Edits to a minibinder against the sulfurtransferase SufU

Target, the zinc-dependent sulfurtransferase SufU: MNDLRDLYQEVLLDHSKRPRNFGVLADADHQAVGHNPLCGDKVVVYLRMDGDRIADIRFQGQGCAVSQASASMMTESVKGKTRAEAEALFKRFHELLTGTAGPETVSELGKLAIFAGVRKYPVRVKCATLAWHTLHAALARKAETVSTE

Starting binder, a 93-residue minibinder: SEEEEELLEFYRFLAIFKALRKEDGLSREKLERYIAKLIRFAARSPLRREMVKRMYRFFREMGDEEVLRTFVRLMEEREGISREELERIAEED

Structure prediction before any mutation:
């Protein structure tokens, strides 16, 4: 059944070629770098927090289409969310990639459900999750900023 | 099972389609292509009738007249199923 896979690839290619929220965020107050040592993918995530909410987010990086598209869609999905909401969304995304996501999780993921087929390819799963792990690290970086003082 | 995997794939596509339409505002050309792909997927499935029923109900619930009109037109053109037959299928348990 290849008809639906072509649509998923179109969406993935759109986000990899025209990534949303791409670039440096000059007023970022949190950031982190993620690196996939197996394929050399690199992602930098920049956050501007307003209290517990992600007021703005951007990313830079280089890597395969899967990692770039995942980063692009991650930034769209978490902008305006609280830390808890972003972490919950990452949990749902992980369920999708491990094959444990049911219909309700799929509905909550929206466009992110295009990554379901990646679960068959362990290397691609790492590409798809890199930006999300980097986001998790960036959300925690407030402690690192304090420690430099 | 294979049928359970097919249904899950079908539901994923519906969720993705709804999100794309709502968030990105799919062009008419993309709208037609995506609905046509979904119809073809259903047509090749042993669950075709169930999927057609679920598609019609889903598109009605979306409340998007262009989406529903496009689906009805493409079902008639590609599958030979009239609006009246879609209504009957949608009423089945």
């Amino acid at each position: 059944m290849n008809d639906l896979r072509d649509l998923y690839q179109e969406v993935l290619l759109d986000h990899s070629k025209r990534p949303r929220n791409f670039g440096v965020l000059a007023d970022a107050d949190h950031q982190a770098v993620g690196h996939n040592p197996l394929c050399g993918d690199k992602v930098v995530v920049y956050l501007r927090m307003d209290g517990d909410r992600i007021a703005d987010i951007r990313f830079q990086g280089q890597g395969c289409a899967v990692s770039q598209a995942s980063a692009s869609m991650m930034t769209e999905s978490v902008k305006g969310k609280t830390r808890a909401e972003a972490e919950a969304l990452f949990k749902r995304f992980h369920e999708l990639l491990t094959g444990t996501a049911g219909p309700e999780t799929v509905s909550e993921l929206g466009k992110l459900a295009i990554f379901a087929g990646v679960r068959k390819y362990p290397v691609r799963v790492k590409c798809a999750t890199l930006a999300w792990h980097t986001l998790h690290a960036a959300l925690a970086r407030k402690a690192e900023t304090v420690s430099t003082e | 099972s294979e049928e359970e995997e097919e249904l899950l794939e079908f539901y994923r596509f519906l969720a993705i389609f709804k999100a794309l339409r709502k968030e990105d505002g799919l062009s008419r050309e993309k709208l037609e292509r995506y609905i046509a792909k979904l119809i073809r997927f259903a047509a090749r499935s042993p669950l075709r009738r169930e999927m057609v029923k679920r598609m019609y109900r889903f598109f009605r619930e979306m409340g998007d007249e262009e989406v529903l009109r496009t689906f009805v037109r493409l079902m008639e053109e590609r599958e030979g199923i009239s609006r009246e037959e879609l209504e009957r299928i949608a009423e089945e348990d």

The binder's first helix lies across a largely nonpolar patch of the target that includes Leu4, Leu7, Tyr8, Val106, Ala113, Ile114 and Ala116, with Lys111 and Arg119 at the edges. Its second helix faces the target's acidic Asp3, Asp6 and Glu10. All structures and binding outcomes here are computer predictions, not measurements. Each candidate is built on and compared with the parent sequence, meaning the best design so far.

1. The edits are E9Q and E23A. Binder Glu9 touches target Leu4 and hydrogen-bonds to Tyr8, while binder Glu23 forms a salt bridge with target Lys111. This candidate is predicted to bind more weakly than the parent sequence. Gln9 only grazes the target, and Ala23 makes no lasting contact. Either lost polar interaction could be responsible.

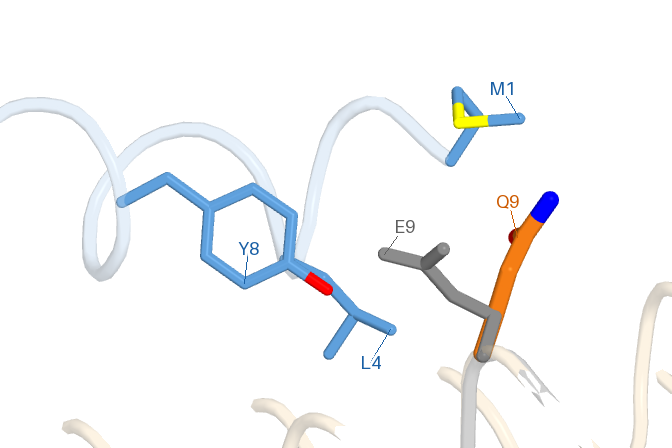
E9Q beside target Met1, Leu4 and Tyr8, with the old side chain gray, the new one orange and target residues blue. Only one of the repeated predictions is pictured each time, with dashes for its possible hydrogen bonds; the description keeps to bonds found in a majority of the models.

2. F13L replaces a binder ring that rests against target Leu4 and Leu7. By the model's reckoning, this variant is a weaker binder than the parent sequence. Leu13 keeps both neighbors and reaches target Tyr8, but the binder shifts and its Glu9 loses hold of that tyrosine. The larger, flat ring may seat the helix better.

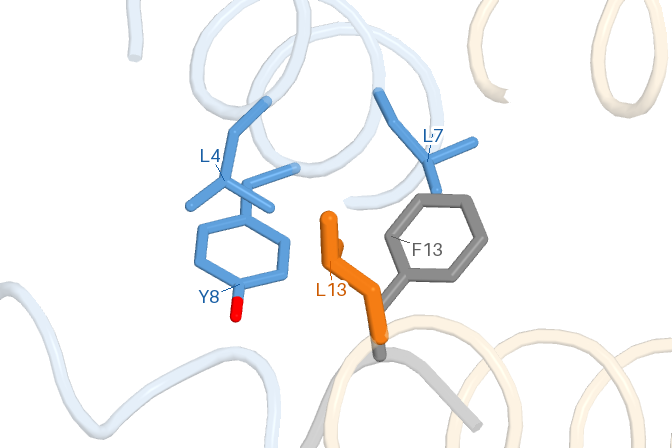
F13L with target Leu4, Leu7 and Tyr8.

3. E9T comes with R12Q. Binder Glu9 contacts target Leu4 and Tyr8; binder Arg12 lies against target Val106 and Ala116, near the like charge of Arg119. The modelled complex is likely looser than with the parent sequence. Gln12 retains Val106 and hydrogen-bonds to Tyr8, while Thr9 hardly reaches the target. Any relief from charge repulsion seems outweighed by what the shorter side chains give up.

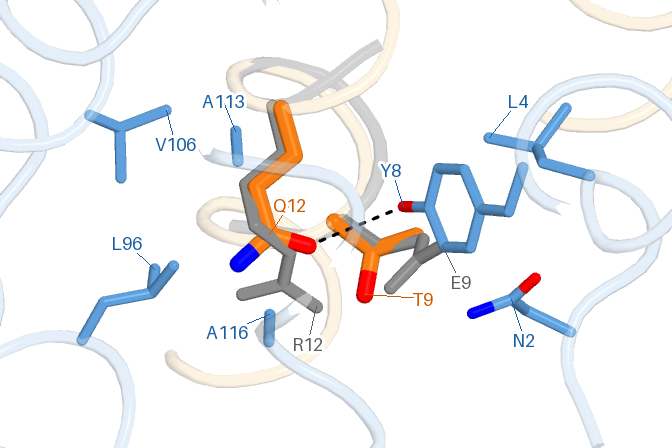
R12Q and E9T with target Asn2, Leu4, Tyr8, Leu96, Val106, Ala113 and Ala116.

4. Next are I16V and K37A. Binder Ile16 sits among target Tyr8, Ala113 and Ile114, and binder Lys37 pairs with target Asp6. In the presence of both edits, predicted binding appears enhanced. Val16 keeps those neighbors and adds Lys111, and binder Phe13 now meets target Tyr8. Ala37 gives up the salt bridge, and binder Glu9 trades target Tyr8 for Asn2. A smaller residue at 16 may let the helix settle, though neither edit is tested alone. Both are carried forward.

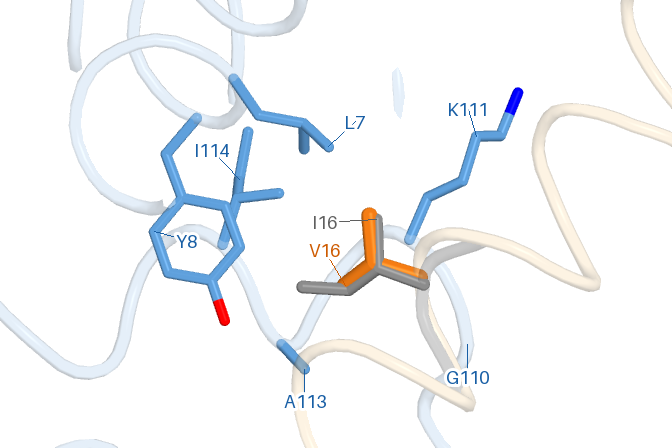
I16V with target Leu7, Tyr8, Gly110, Lys111, Ala113 and Ile114.

5. R12M changes the binder arginine that now touches target Val106, Ala113 and Ala116, still close to Arg119. Given this edit, the model would expect diminished binding. Met12 holds Val106 and Ala116 but misses Ala113, and binder Leu8 leaves target Pro103. Arginine's reach and polar tip apparently outweigh the nearby positive charge.

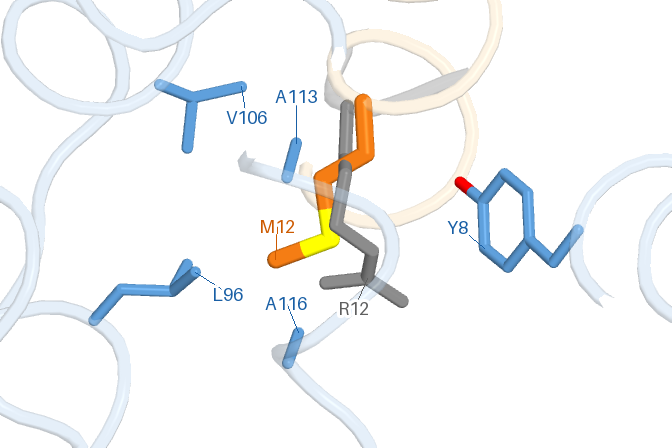
R12M with target Tyr8, Leu96, Val106, Ala113 and Ala116.

6. This candidate combines V16W and E23Q. Binder Val16 nestles among target Tyr8, Lys111, Ala113 and Ile114, and binder Glu23 pairs with Lys111. It is predicted to bind less strongly than the parent sequence. Trp16 reaches target Leu7 and Val11 but loses Ala113, and binder residues 8, 12 and 20 each lose a contact. Gln23 touches Lys111 without a salt bridge. Crowding, the missing charge or both may be the cause.

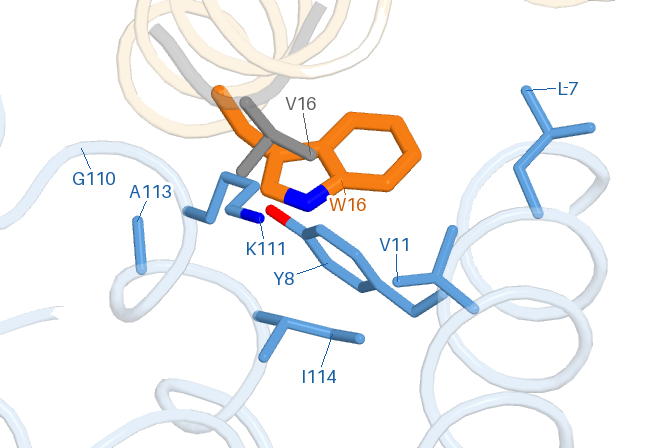
V16W with target Leu7, Tyr8, Val11, Gly110, Lys111, Ala113 and Ile114.

7. R12E is paired with F13L. Binder Arg12 covers target Val106, Ala113 and Ala116, and binder Phe13 touches target Leu4 and Tyr8. The model rates this variant a weaker binder than the parent sequence. Leu13 keeps both partners, but Glu12 retains only Val106 and forms no salt bridge with Arg119. Lost coverage at 12 may contribute, although F13L is also unfavorable alone in candidate 2.

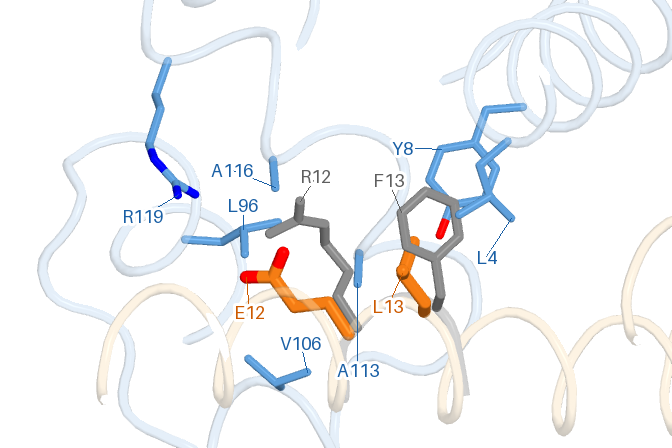
R12E and F13L with target Leu4, Tyr8, Leu96, Val106, Ala113, Ala116 and Arg119.

8. The edits are E9N and R33W. Binder Glu9 hydrogen-bonds to target Asn2, and binder Arg33 forms a salt bridge with target Glu10. The predicted complex is likely much looser than with the parent sequence. Asn9 only brushes target Tyr8, while Trp33 leans on target Asp6 and Leu7. Binder Lys30 takes over the pairing with Glu10, but that apparently cannot offset the two lost interactions.

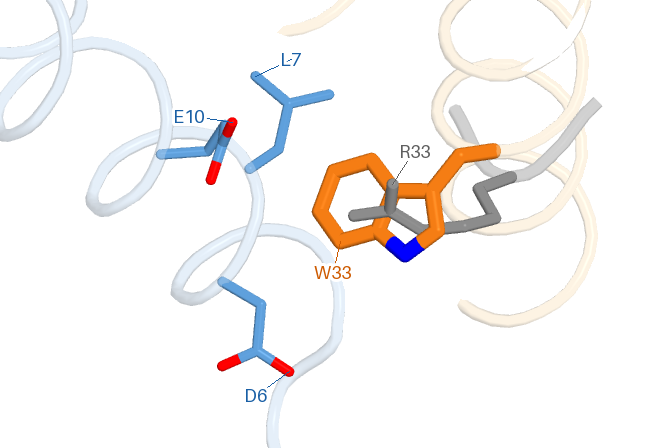
R33W with target Asp6, Leu7 and Glu10.

9. L8W enlarges a binder leucine whose only partner is target Pro103. With this edit, binding appears stronger in the model. Trp8 spreads over target Leu96, Val106, Ala116 and Arg119 and hydrogen-bonds to the backbone of Ala101. Binder Arg12 also gains a hydrogen bond to the backbone of target Ala113. The indole probably fills space that leucine leaves open, with its NH as an anchor. L8W joins the parent sequence.

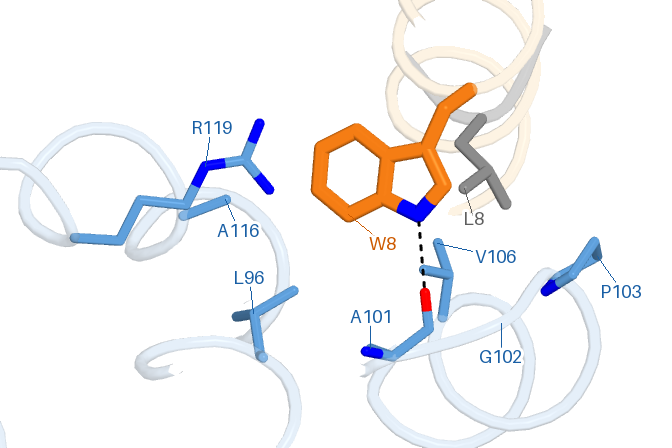
L8W with target Leu96, Ala101, Gly102, Pro103, Val106, Ala116 and Arg119.

10. D24E comes with L38F. Binder Asp24 pairs with target Lys111 near the like-charged Glu76, while binder Leu38 scarcely touches target Leu4. Given these edits, the model would expect improved binding. Glu24 keeps Lys111 and adds a salt bridge to target Arg20 and a hydrogen bond to His15, despite nearby Asp14 and Glu76. Phe38 remains marginal to the interface. The longer acid is a plausible explanation, but an effect of Phe38 within the binder cannot be excluded. Both edits are kept.

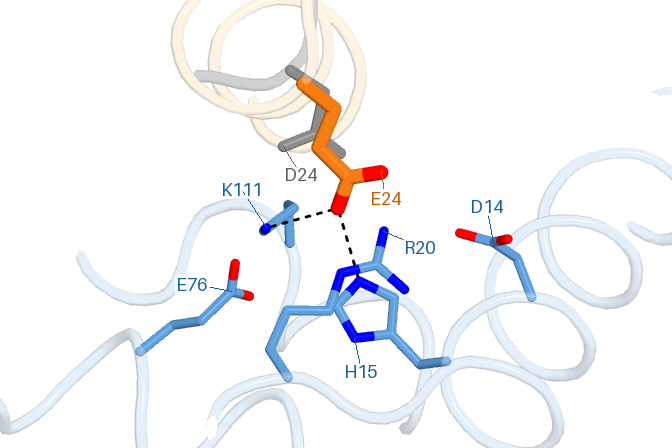
D24E with target Asp14, His15, Arg20, Glu76 and Lys111.

11. E9R reverses the charge of binder Glu9, which in the current parent sequence again touches and hydrogen-bonds to target Tyr8. This candidate is predicted to bind far more weakly. Arg9 finds no stable partner, and binder Trp8 slips from target Leu96, Ala101 and Ala116 toward Gly102 and Pro103. The glutamate may help hold this end of the helix in place.

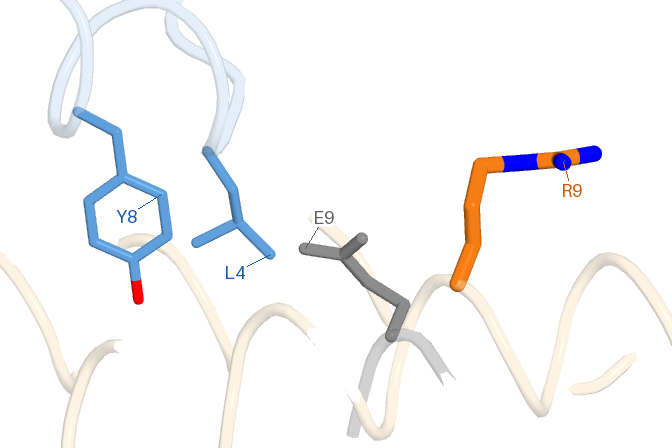
E9R with target Leu4 and Tyr8.

12. W8Y and R12A are made together. Binder Trp8 occupies the site around target Leu96 and Ala116. Binder Arg12 touches target Tyr8 and Ala116 and hydrogen-bonds to the backbone of Ala113 and Ile114. By the model's reckoning, the variant binds less well than the parent sequence. The binder shifts, and its new Tyr8 hydrogen-bonds to the target's Leu96 backbone but loses Val106, while Ala12 makes little contact. Losing arginine's backbone bonds probably matters, though the smaller ring may too.

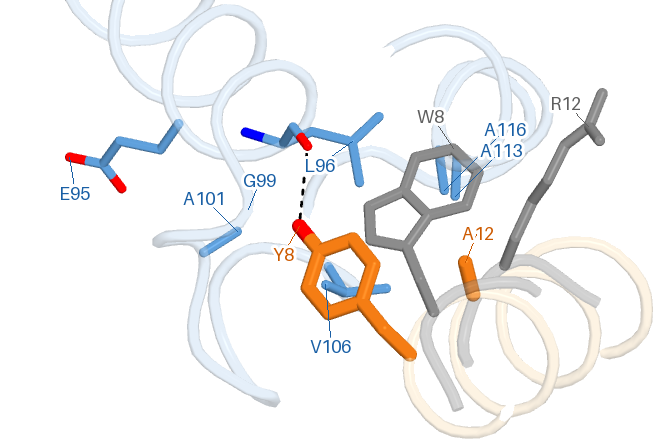
W8Y and R12A, with the old binder laid onto the new pose, beside target Glu95, Leu96, Gly99, Ala101, Val106, Ala113 and Ala116.

13. Y34L replaces a binder tyrosine that rests on target Leu7 and hydrogen-bonds to Glu10. The computed complex is likely far looser than with the parent sequence. Leu34 still touches Leu7 but cannot make the hydrogen bond, and binder Arg33 also loses Glu10, which pairs with binder Lys30 instead. Tyrosine seems to suit this spot by serving a nonpolar neighbor and an acid at once.

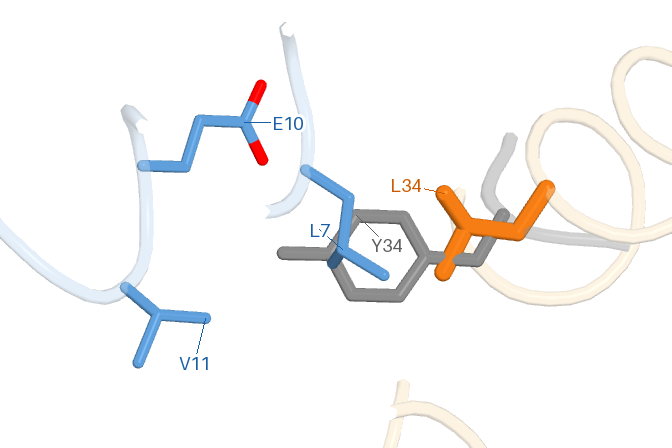
Y34L with target Leu7, Glu10 and Val11.

14. This candidate has E23Q and Y34F. Binder Glu23 pairs with target Lys111 near Glu76, and binder Tyr34 contacts target Leu7 and Glu10. In the presence of these edits, modelled binding appears diminished. Gln23 merely touches Lys111, Phe34 meets target Leu7 and Tyr8 without bonding to Glu10, and binder Trp8 moves toward target Pro103. The drop is smaller than for Y34L, hinting that the ring helps, but the hydroxyl's value cannot be separated from the charge at 23.

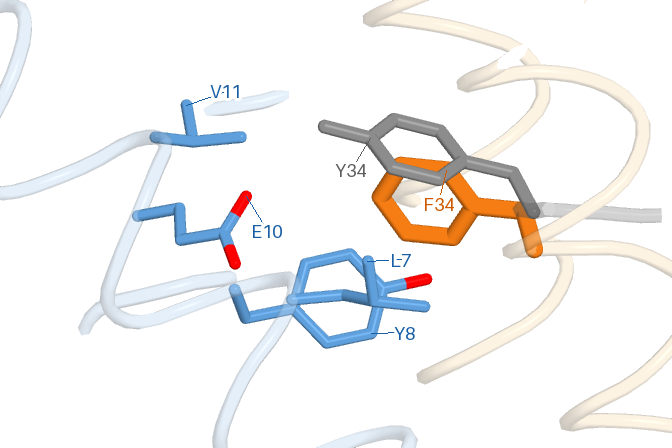
Y34F with target Leu7, Tyr8, Glu10 and Val11.

15. E9L and E23Y replace the binder glutamates that engage target Tyr8 and Lys111, respectively. Given this pair, the model would expect sharply diminished binding. Leu9 just skims target Arg5, Tyr23 has no persistent contact, and binder Trp8 again leaves target Leu96, Ala101 and Ala116. The resemblance to candidate 11 suggests a role for position 9, though both polar interactions are gone.

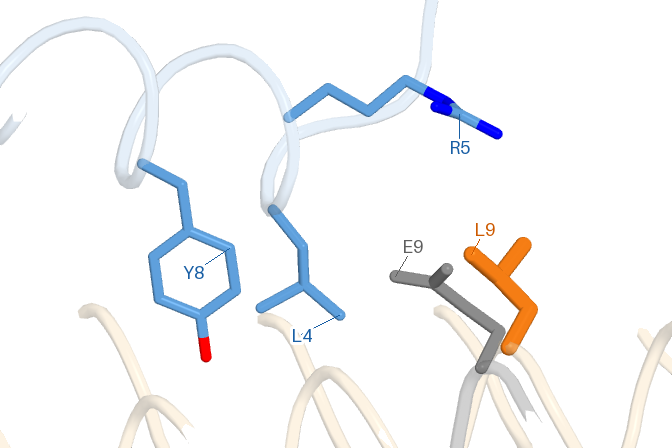
E9L with target Leu4, Arg5 and Tyr8.

16. The edits are R12F and Y34M. Binder Arg12 bonds to the target backbone at Ala113 and Ile114, and binder Tyr34 touches target Leu7 and bonds to Glu10. This candidate is predicted to bind more weakly than the parent sequence. The binder repositions, with Phe12 against target Ala101, Gly102, Val106, Ala113 and Ala116, and its Trp8 displaced toward Pro103. Met34 touches target Leu7 and Tyr8. The new nonpolar contacts seem not to repay the lost hydrogen bonds.

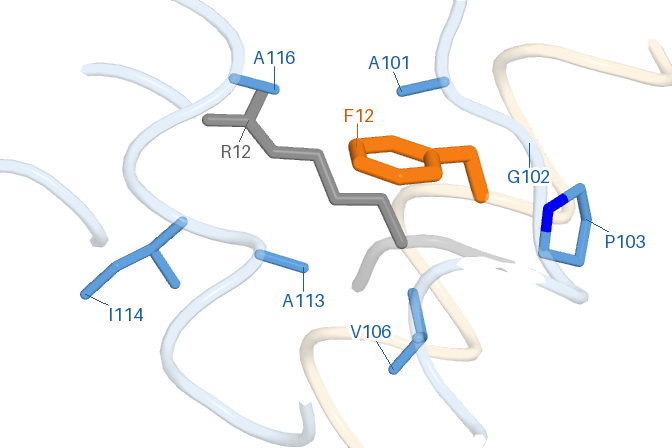
R12F with target Ala101, Gly102, Pro103, Val106, Ala113, Ile114 and Ala116.

The best design overall is candidate 10, which carries L8W, I16V, D24E, K37A and L38F. Its interface is modelled with confidence, and it is predicted to bind far better than the starting design.

Final binder: SEEEEELWEFYRFLAVFKALRKEEGLSREKLERYIAAFIRFAARSPLRREMVKRMYRFFREMGDEEVLRTFVRLMEEREGISREELERIAEED

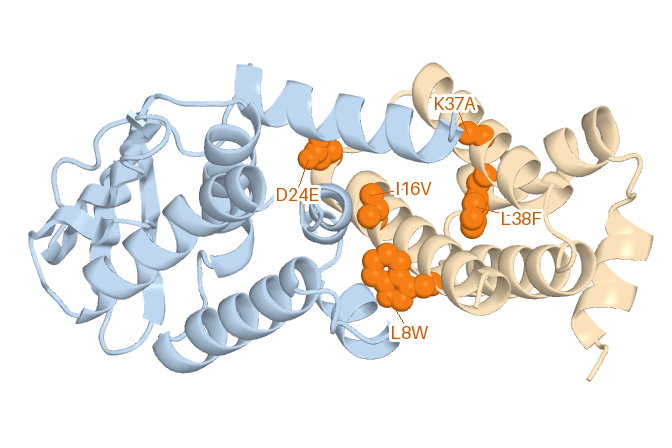
The final complex, with the target pale blue, the binder pale orange and side chains that differ from the start as orange spheres.

On the binder's first helix, the predictions favor tryptophan at 8 to fill the site by target Leu96 and Ala116, glutamate at 9 near target Tyr8, and arginine at 12 to reach the backbone of target Ala113 and Ile114. They prefer phenylalanine to leucine at 13. On the second helix they favor tyrosine at 34, bridging target Leu7 and Glu10.

Evidence from paired edits is less certain, but points to a compact nonpolar residue at binder position 16, glutamates at 23 and 24 facing target Lys111 and, for 24, His15 and Arg20, and arginine at 33 facing target Glu10. The salt bridge from binder position 37 appears dispensable.

The predictions argue against a positive charge at binder position 9, great bulk at 16, and exchanging the polar groups at 9, 12, 23, 33 or 34 for nonpolar contact alone.